# Reading the interface of a minibinder for diaminopimelate epimerase

Our starting design is a 68-residue minibinder, built largely of β-strands and modelled against a bacterial diaminopimelate epimerase.

Target sequence: MDTLRLPLSGNPTATGMGNPHCTFFVENADHVDLERIAPKFENHNLFPERTNVQFAHIAAKNHLRMRVWERGVGVTLASGSSSCAAAVAAARLELTDRKVKIDLDGGTIYVDWRKDGVWMSGDTMHVYTGNLVPQFLKSLG

Starting binder sequence: GPRATAEKARKGVARLTYEVDGVVQATFEFDVNENAVKKSDEGYALVYDAATARFDIYYSEAFRRRPR

The binder's sixth strand, from A53 to S60, lies along the target strand that includes M125 to N131, and the two pair through backbone hydrogen bonds. Beside this seam, the binder's Y18, F55 and I57 rest against target Y128, while F30 and Y48 meet target L132. Binder A6, A14 and V32 cover a target helix bearing F136, L137 and L140.

All the structures and effects described here come from computation, with no experiment behind them. Each design is compared with the parent sequence, meaning the best one so far.

## 1. What does R3D + A53I + F63I do to the starting design?

It is far less likely to bind, by the model. In the parent sequence, R3 in the first strand grazes target Y128, A53 pairs with and packs against target L132, and loop residue F63 touches target T124. The new design has no reliable docking position. A branched isoleucine may crowd the seam at 53, but any of the three substitutions could be responsible.

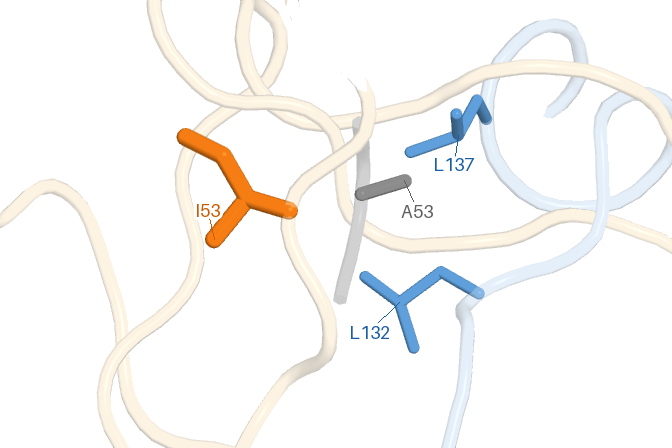
A53I near target L132 and L137, with the variant laid onto the earlier pose, the old side chain in gray, the new one in orange and target residues in blue. These views use one predicted model apiece and draw its polar contacts as dashes; the text follows the consensus of the predictions, so the two can differ.

## 2. How does A6L fare in the first strand?

Predicted binding is essentially unchanged. Alanine touches target F136, and the longer leucine reaches target L132 as well. Binder A53 stops packing against that same L132, so the extra bulk may simply redistribute contact. The parent sequence stays.

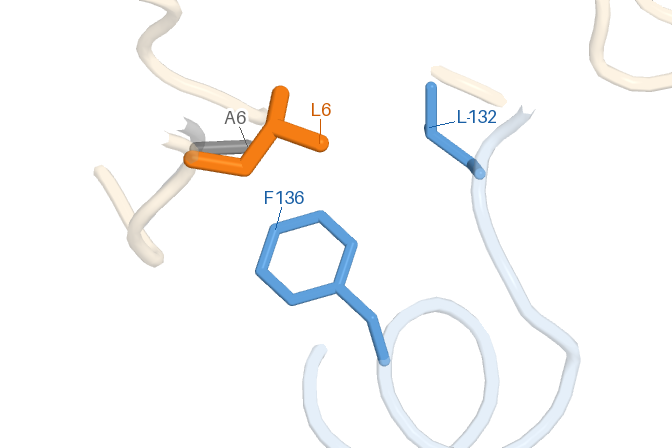
A6L with target L132 and F136, the old binder laid onto the new pose.

## 3. Does D49L matter in the fifth strand?

The model sees no real difference. Neither aspartate nor leucine holds a lasting contact with the target here, which probably leaves the new hydrophobic side chain with nothing to bury itself against. D49 is retained.

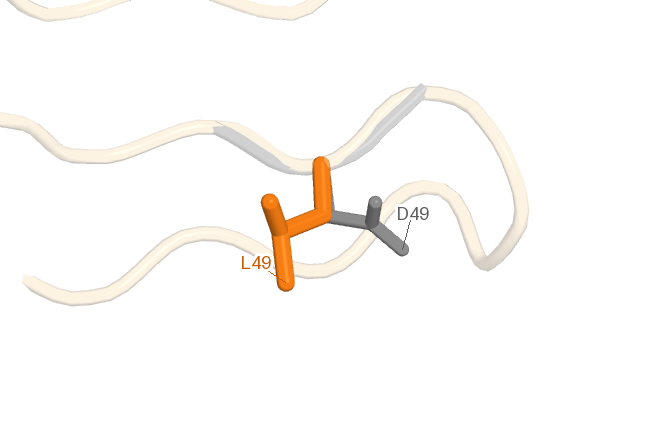
D49L, the old binder laid onto the new pose, with no target residue near enough to draw.

## 4. What follows from reversing a charge with K39E?

This substitution is predicted to boost binding greatly. Lysine, in the fourth strand, has no stable partner. Glutamate hydrogen-bonds to target S79 and to the backbone of target G80 and S81, packing against all three.

Those residues lead into a helix. The first turn of a helix exposes backbone NH groups and carries a partial positive charge, making it a natural seat for a carboxylate. That fit apparently outweighs the like charge of nearby target E70. Elsewhere, binder V47 gains contact with target V118, and Y58 bonds to the backbone of target M120. This design becomes the parent sequence.

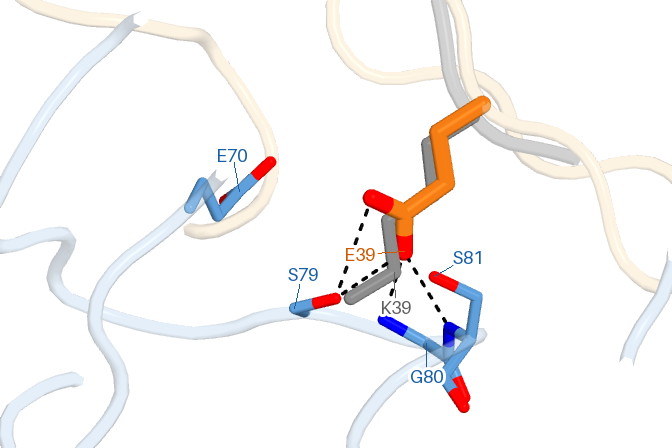
K39E with target E70, S79, G80 and S81, the old binder laid onto the new pose.

## 5. Where does Y44S + Y58S + R65E lead?

Predicted binding is much weaker. Serine at 44, in the fifth strand, gives up the tyrosine's contact with target V127. At 58, it loses the hydrogen bond to target M120 and only brushes M125 and H126, which the ring used to cover. Loop residue R65 had a salt bridge with target E70, whereas glutamate bonds to the target's G80 backbone instead. Lost aromatic surface and lost charge pairing are both plausible costs, and this design cannot separate them.

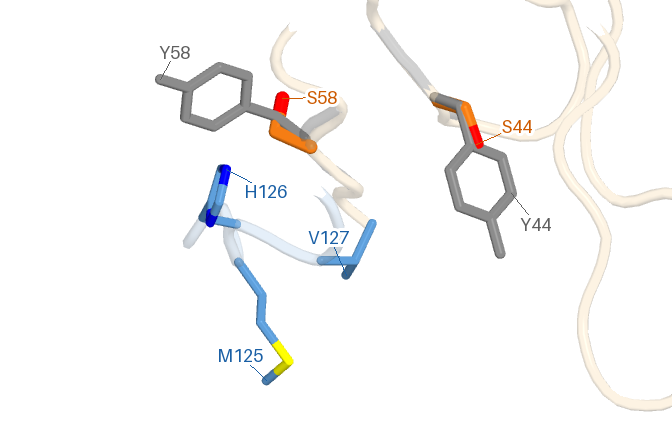
Y58S and Y44S with target M125, H126 and V127, the old binder laid onto the new pose.

## 6. What about the conservative set I57V + F63Y + R65K?

The set is predicted to diminish binding sharply. Valine keeps the strand pairing and packing with target V127 and Y128, and lysine keeps the salt bridge to target E70. The ring at 63 changes neighbours: phenylalanine lies against target A78, S79, G80 and I109, while tyrosine leaves the first two and reaches M120 and T124.

Binder Y59 also loses its bond to target T124, and A62 its contact with target G106. The added hydroxyl may unsettle this loop, though the design does not isolate it.

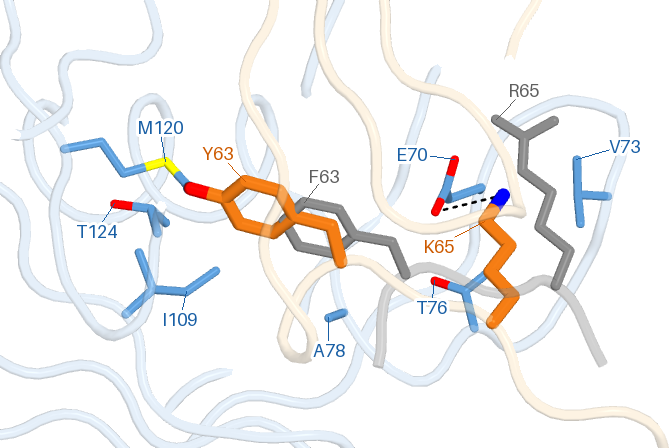
F63Y and R65K among target E70, V73, T76, A78, I109, M120 and T124.

## 7. How does A6F + Y18F + V32S compare?

It is about as likely to bind as the parent sequence, by the model, and is not carried forward. F6 spans target L132 and F136, much as leucine did. F18, in the second strand, still packs against target V127 and Y128, suggesting that the ring matters more than the hydroxyl. Serine in the loop at 32 largely lets go of target L137 and L140. Gains and losses may cancel here.

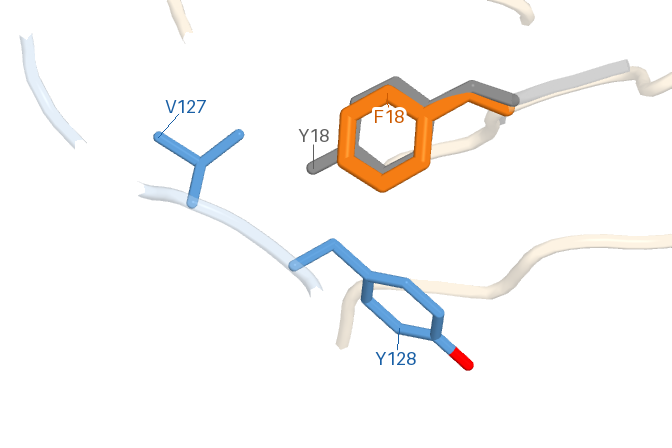
Y18F beside target V127 and Y128.

## 8. What is the effect of A62G?

Predicted binding is weaker. In the loop after the sixth strand, the methyl group of A62 rests on target G106. Glycine loses that contact and only skims target L77 and A78. Less packing and a more flexible loop could both contribute, so alanine stays.

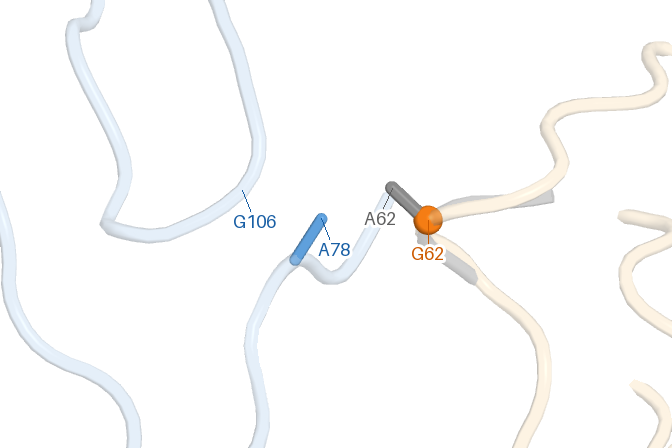
A62G near target A78 and G106.

## 9. What happens with E39L?

The design is far less likely to bind, by the model. Leucine cannot accept the hydrogen bonds that glutamate receives from target S79, G80 and S81, and it finds no steady contact of its own. The binder shifts, and its V37 comes away from target M17 and S81. Because this substitution is made alone, it is good evidence that E39 holds the fourth strand in place.

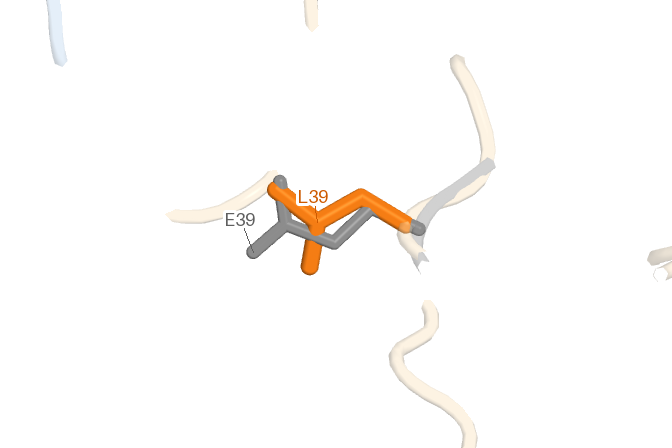
E39L, the old binder laid onto the new pose, with no target residue within drawing range.

## 10. What does removing a hydroxyl with Y59F do?

Predicted binding holds level. This sixth-strand residue bonds to target T124 and M125 through its backbone, which phenylalanine does equally well. The hydroxyl appears dispensable, but the parent sequence keeps Y59.

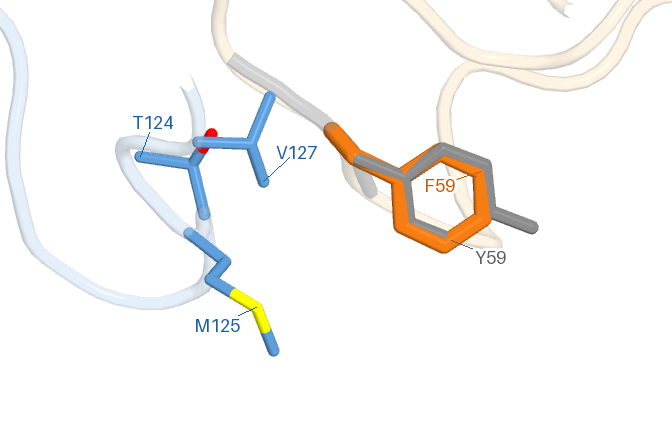
Y59F alongside target T124, M125 and V127.

## 11. How does the interface respond to A45Q?

A large drop in binding is predicted. A45, in the fifth strand, lies at the edge of contact with target M120. Glutamine reaches target G80, packing against it and bonding to its backbone. Meanwhile, binder K38 loses packing with target G18, V47 leaves target V118, and Y58 loses its bond to target M120. The longer side chain probably wedges into a region that is already well fitted, at a cost that its new hydrogen bond cannot repay.

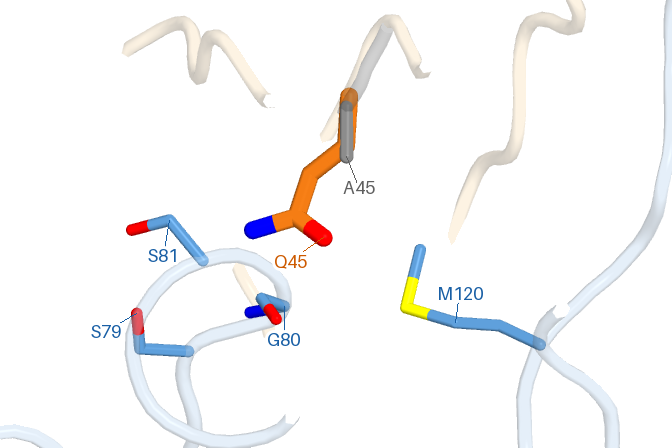
A45Q with target S79, G80, S81 and M120.

## 12. What comes of A14V + K38F + E39R?

Predicted binding falls steeply. V14, in the second strand, keeps alanine's contact with target F136. Phenylalanine at 38 loses the lysine's hold on target G18, and arginine at 39 abandons the target's S79–S81 site, just grazing M120. The binder shifts and V37 detaches, as with E39L. That resemblance points to the missing glutamate, although the other substitutions may add to the loss.

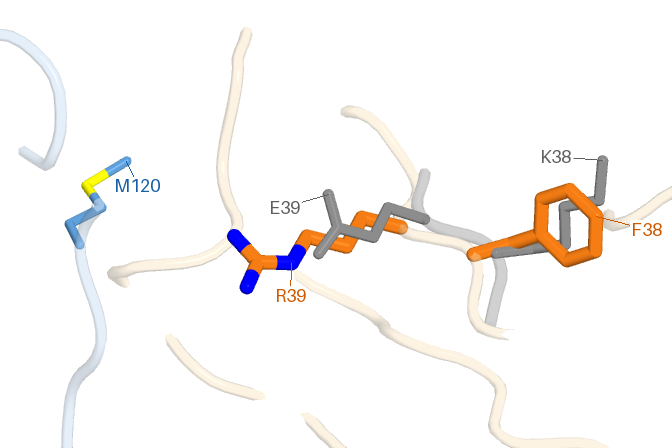
E39R and K38F with target M120, the old binder laid onto the new pose.

## 13. What does neutralizing a charge with D56N do?

It is predicted to boost binding. In the middle of the sixth strand, aspartate hydrogen-bonds to target H126 and T129. Asparagine keeps the T129 bond and packs against H126 without bonding to it, while adding contact with target W119. Nearby, binder R54 forms a salt bridge with target D116.

A neutral amide may be easier to bury beside tryptophan, and removing the negative charge may free R54 to pair with the target. D56N joins K39E in the parent sequence.

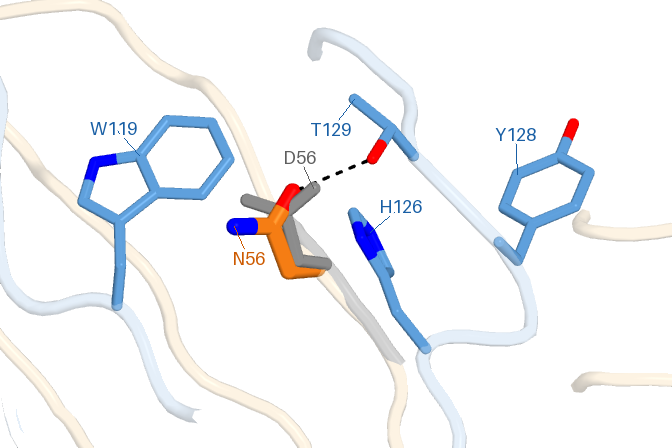
D56N among target W119, H126, Y128 and T129.

## 14. How does G12N play out in the first loop?

The prediction hardly moves. G12 makes a backbone hydrogen bond with target L140, and asparagine preserves it. Asparagine often adopts the turn conformations that glycine favors, which may explain the tolerance. Glycine remains in the parent sequence.

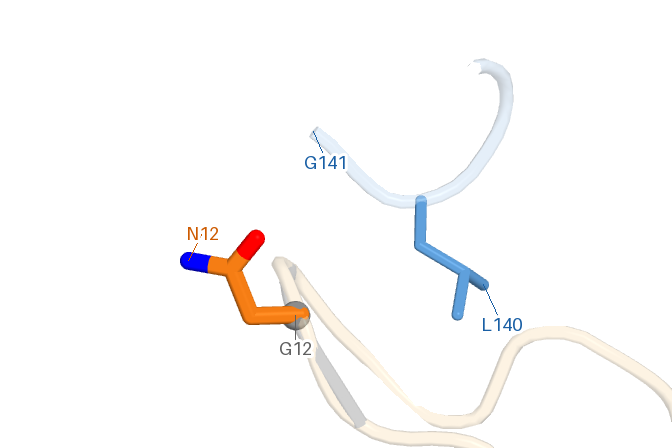
G12N next to target L140 and G141.

## 15. And G12V at the same position?

This design is less likely to bind, by the model. Valine packs against target L140 but loses the backbone bond. In the first strand, binder P2 and A4 also leave target Y128, and A6 leaves target F136. Since asparagine fits, merely having a side chain is unlikely to be the trouble. Valine's branching next to the backbone probably strains the turn.

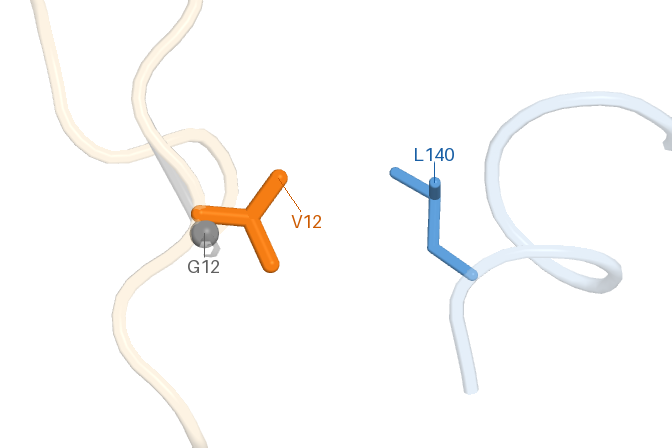
G12V beside target L140.

## 16. What does adding a hydroxyl with F30Y do?

There is no appreciable change in predicted binding. Either ring, projecting from the third strand, packs against target L132, and the hydroxyl gains no bond to the target. F30 is kept.

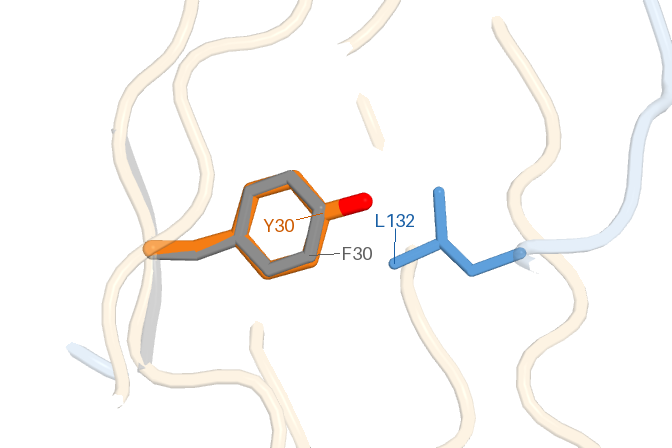
F30Y with target L132.

## 17. How does D41E + V47A + A62L turn out?

Predicted binding is stronger. Loop position 41 has no persistent target contact with either acid, and alanine at 47 gives up most of valine's packing against target V118. Leucine at 62 keeps the contact with target G106 and extends to A78. Binder R65 gains a hydrogen bond to target T76, and D49 now touches target D116, while K38 loses some contact with target G18.

Fuller packing at 62 is an appealing explanation, given the result with glycine, but none of these substitutions is tested alone. All three are carried forward.

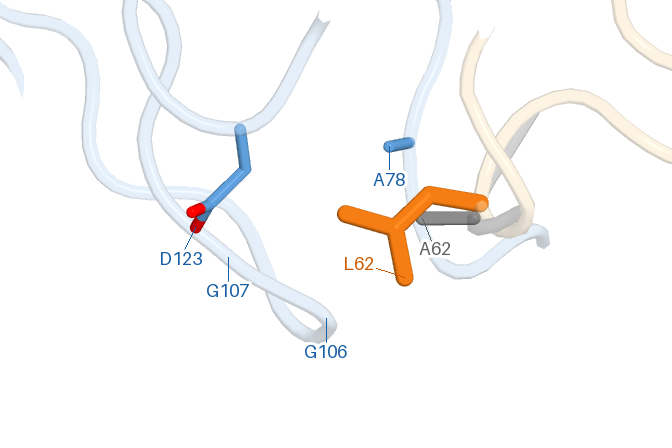
A62L with target A78, G106, G107 and D123.

## What this target wants from a binder

The best design carries K39E + D41E + V47A + D56N + A62L. Its modelled interface is confident, and it is predicted to bind much more strongly than the starting design.

Final binder sequence: GPRATAEKARKGVARLTYEVDGVVQATFEFDVNENAVKESEEGYALAYDAATARFNIYYSELFRRRPR

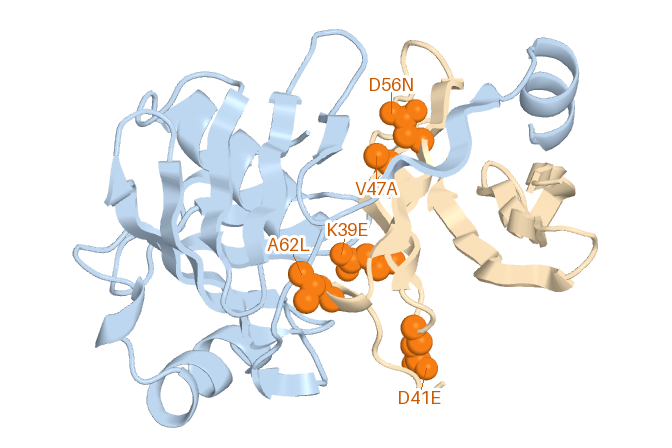
The final complex, with the target in pale blue, the binder in pale orange and side chains that differ from the start as orange spheres.

The predictions favor a binder that keeps its sixth strand paired with the target from M125 to L132. Hydrophobic side chains flank that seam: binder Y18, F55 and I57 against target Y128, F30 and Y48 against target L132, and Y58 against target M120, M125 and H126. Within the strand, neutral asparagine is preferred to aspartate at binder position 56, next to target W119.

The clearest side-chain preference is for glutamate at binder position 39, accepting hydrogen bonds from target S79–S81. Lysine and leucine both fare far worse in the model, as does a design containing arginine there. In the binder's closing loop, the predictions favor a nonpolar side chain at 62 near target G106. They also support keeping F63 against target A78–G80 and R65 paired with target E70, though that evidence comes from combined substitutions.

Binder position 45 is best kept small, and position 12 suits glycine or asparagine. The substitutions to avoid include glutamine at 45, valine at 12 and glycine at 62. Extra hydrophobic bulk at 6 or 49, or a hydroxyl added at 30 or removed at 59, makes little predicted difference.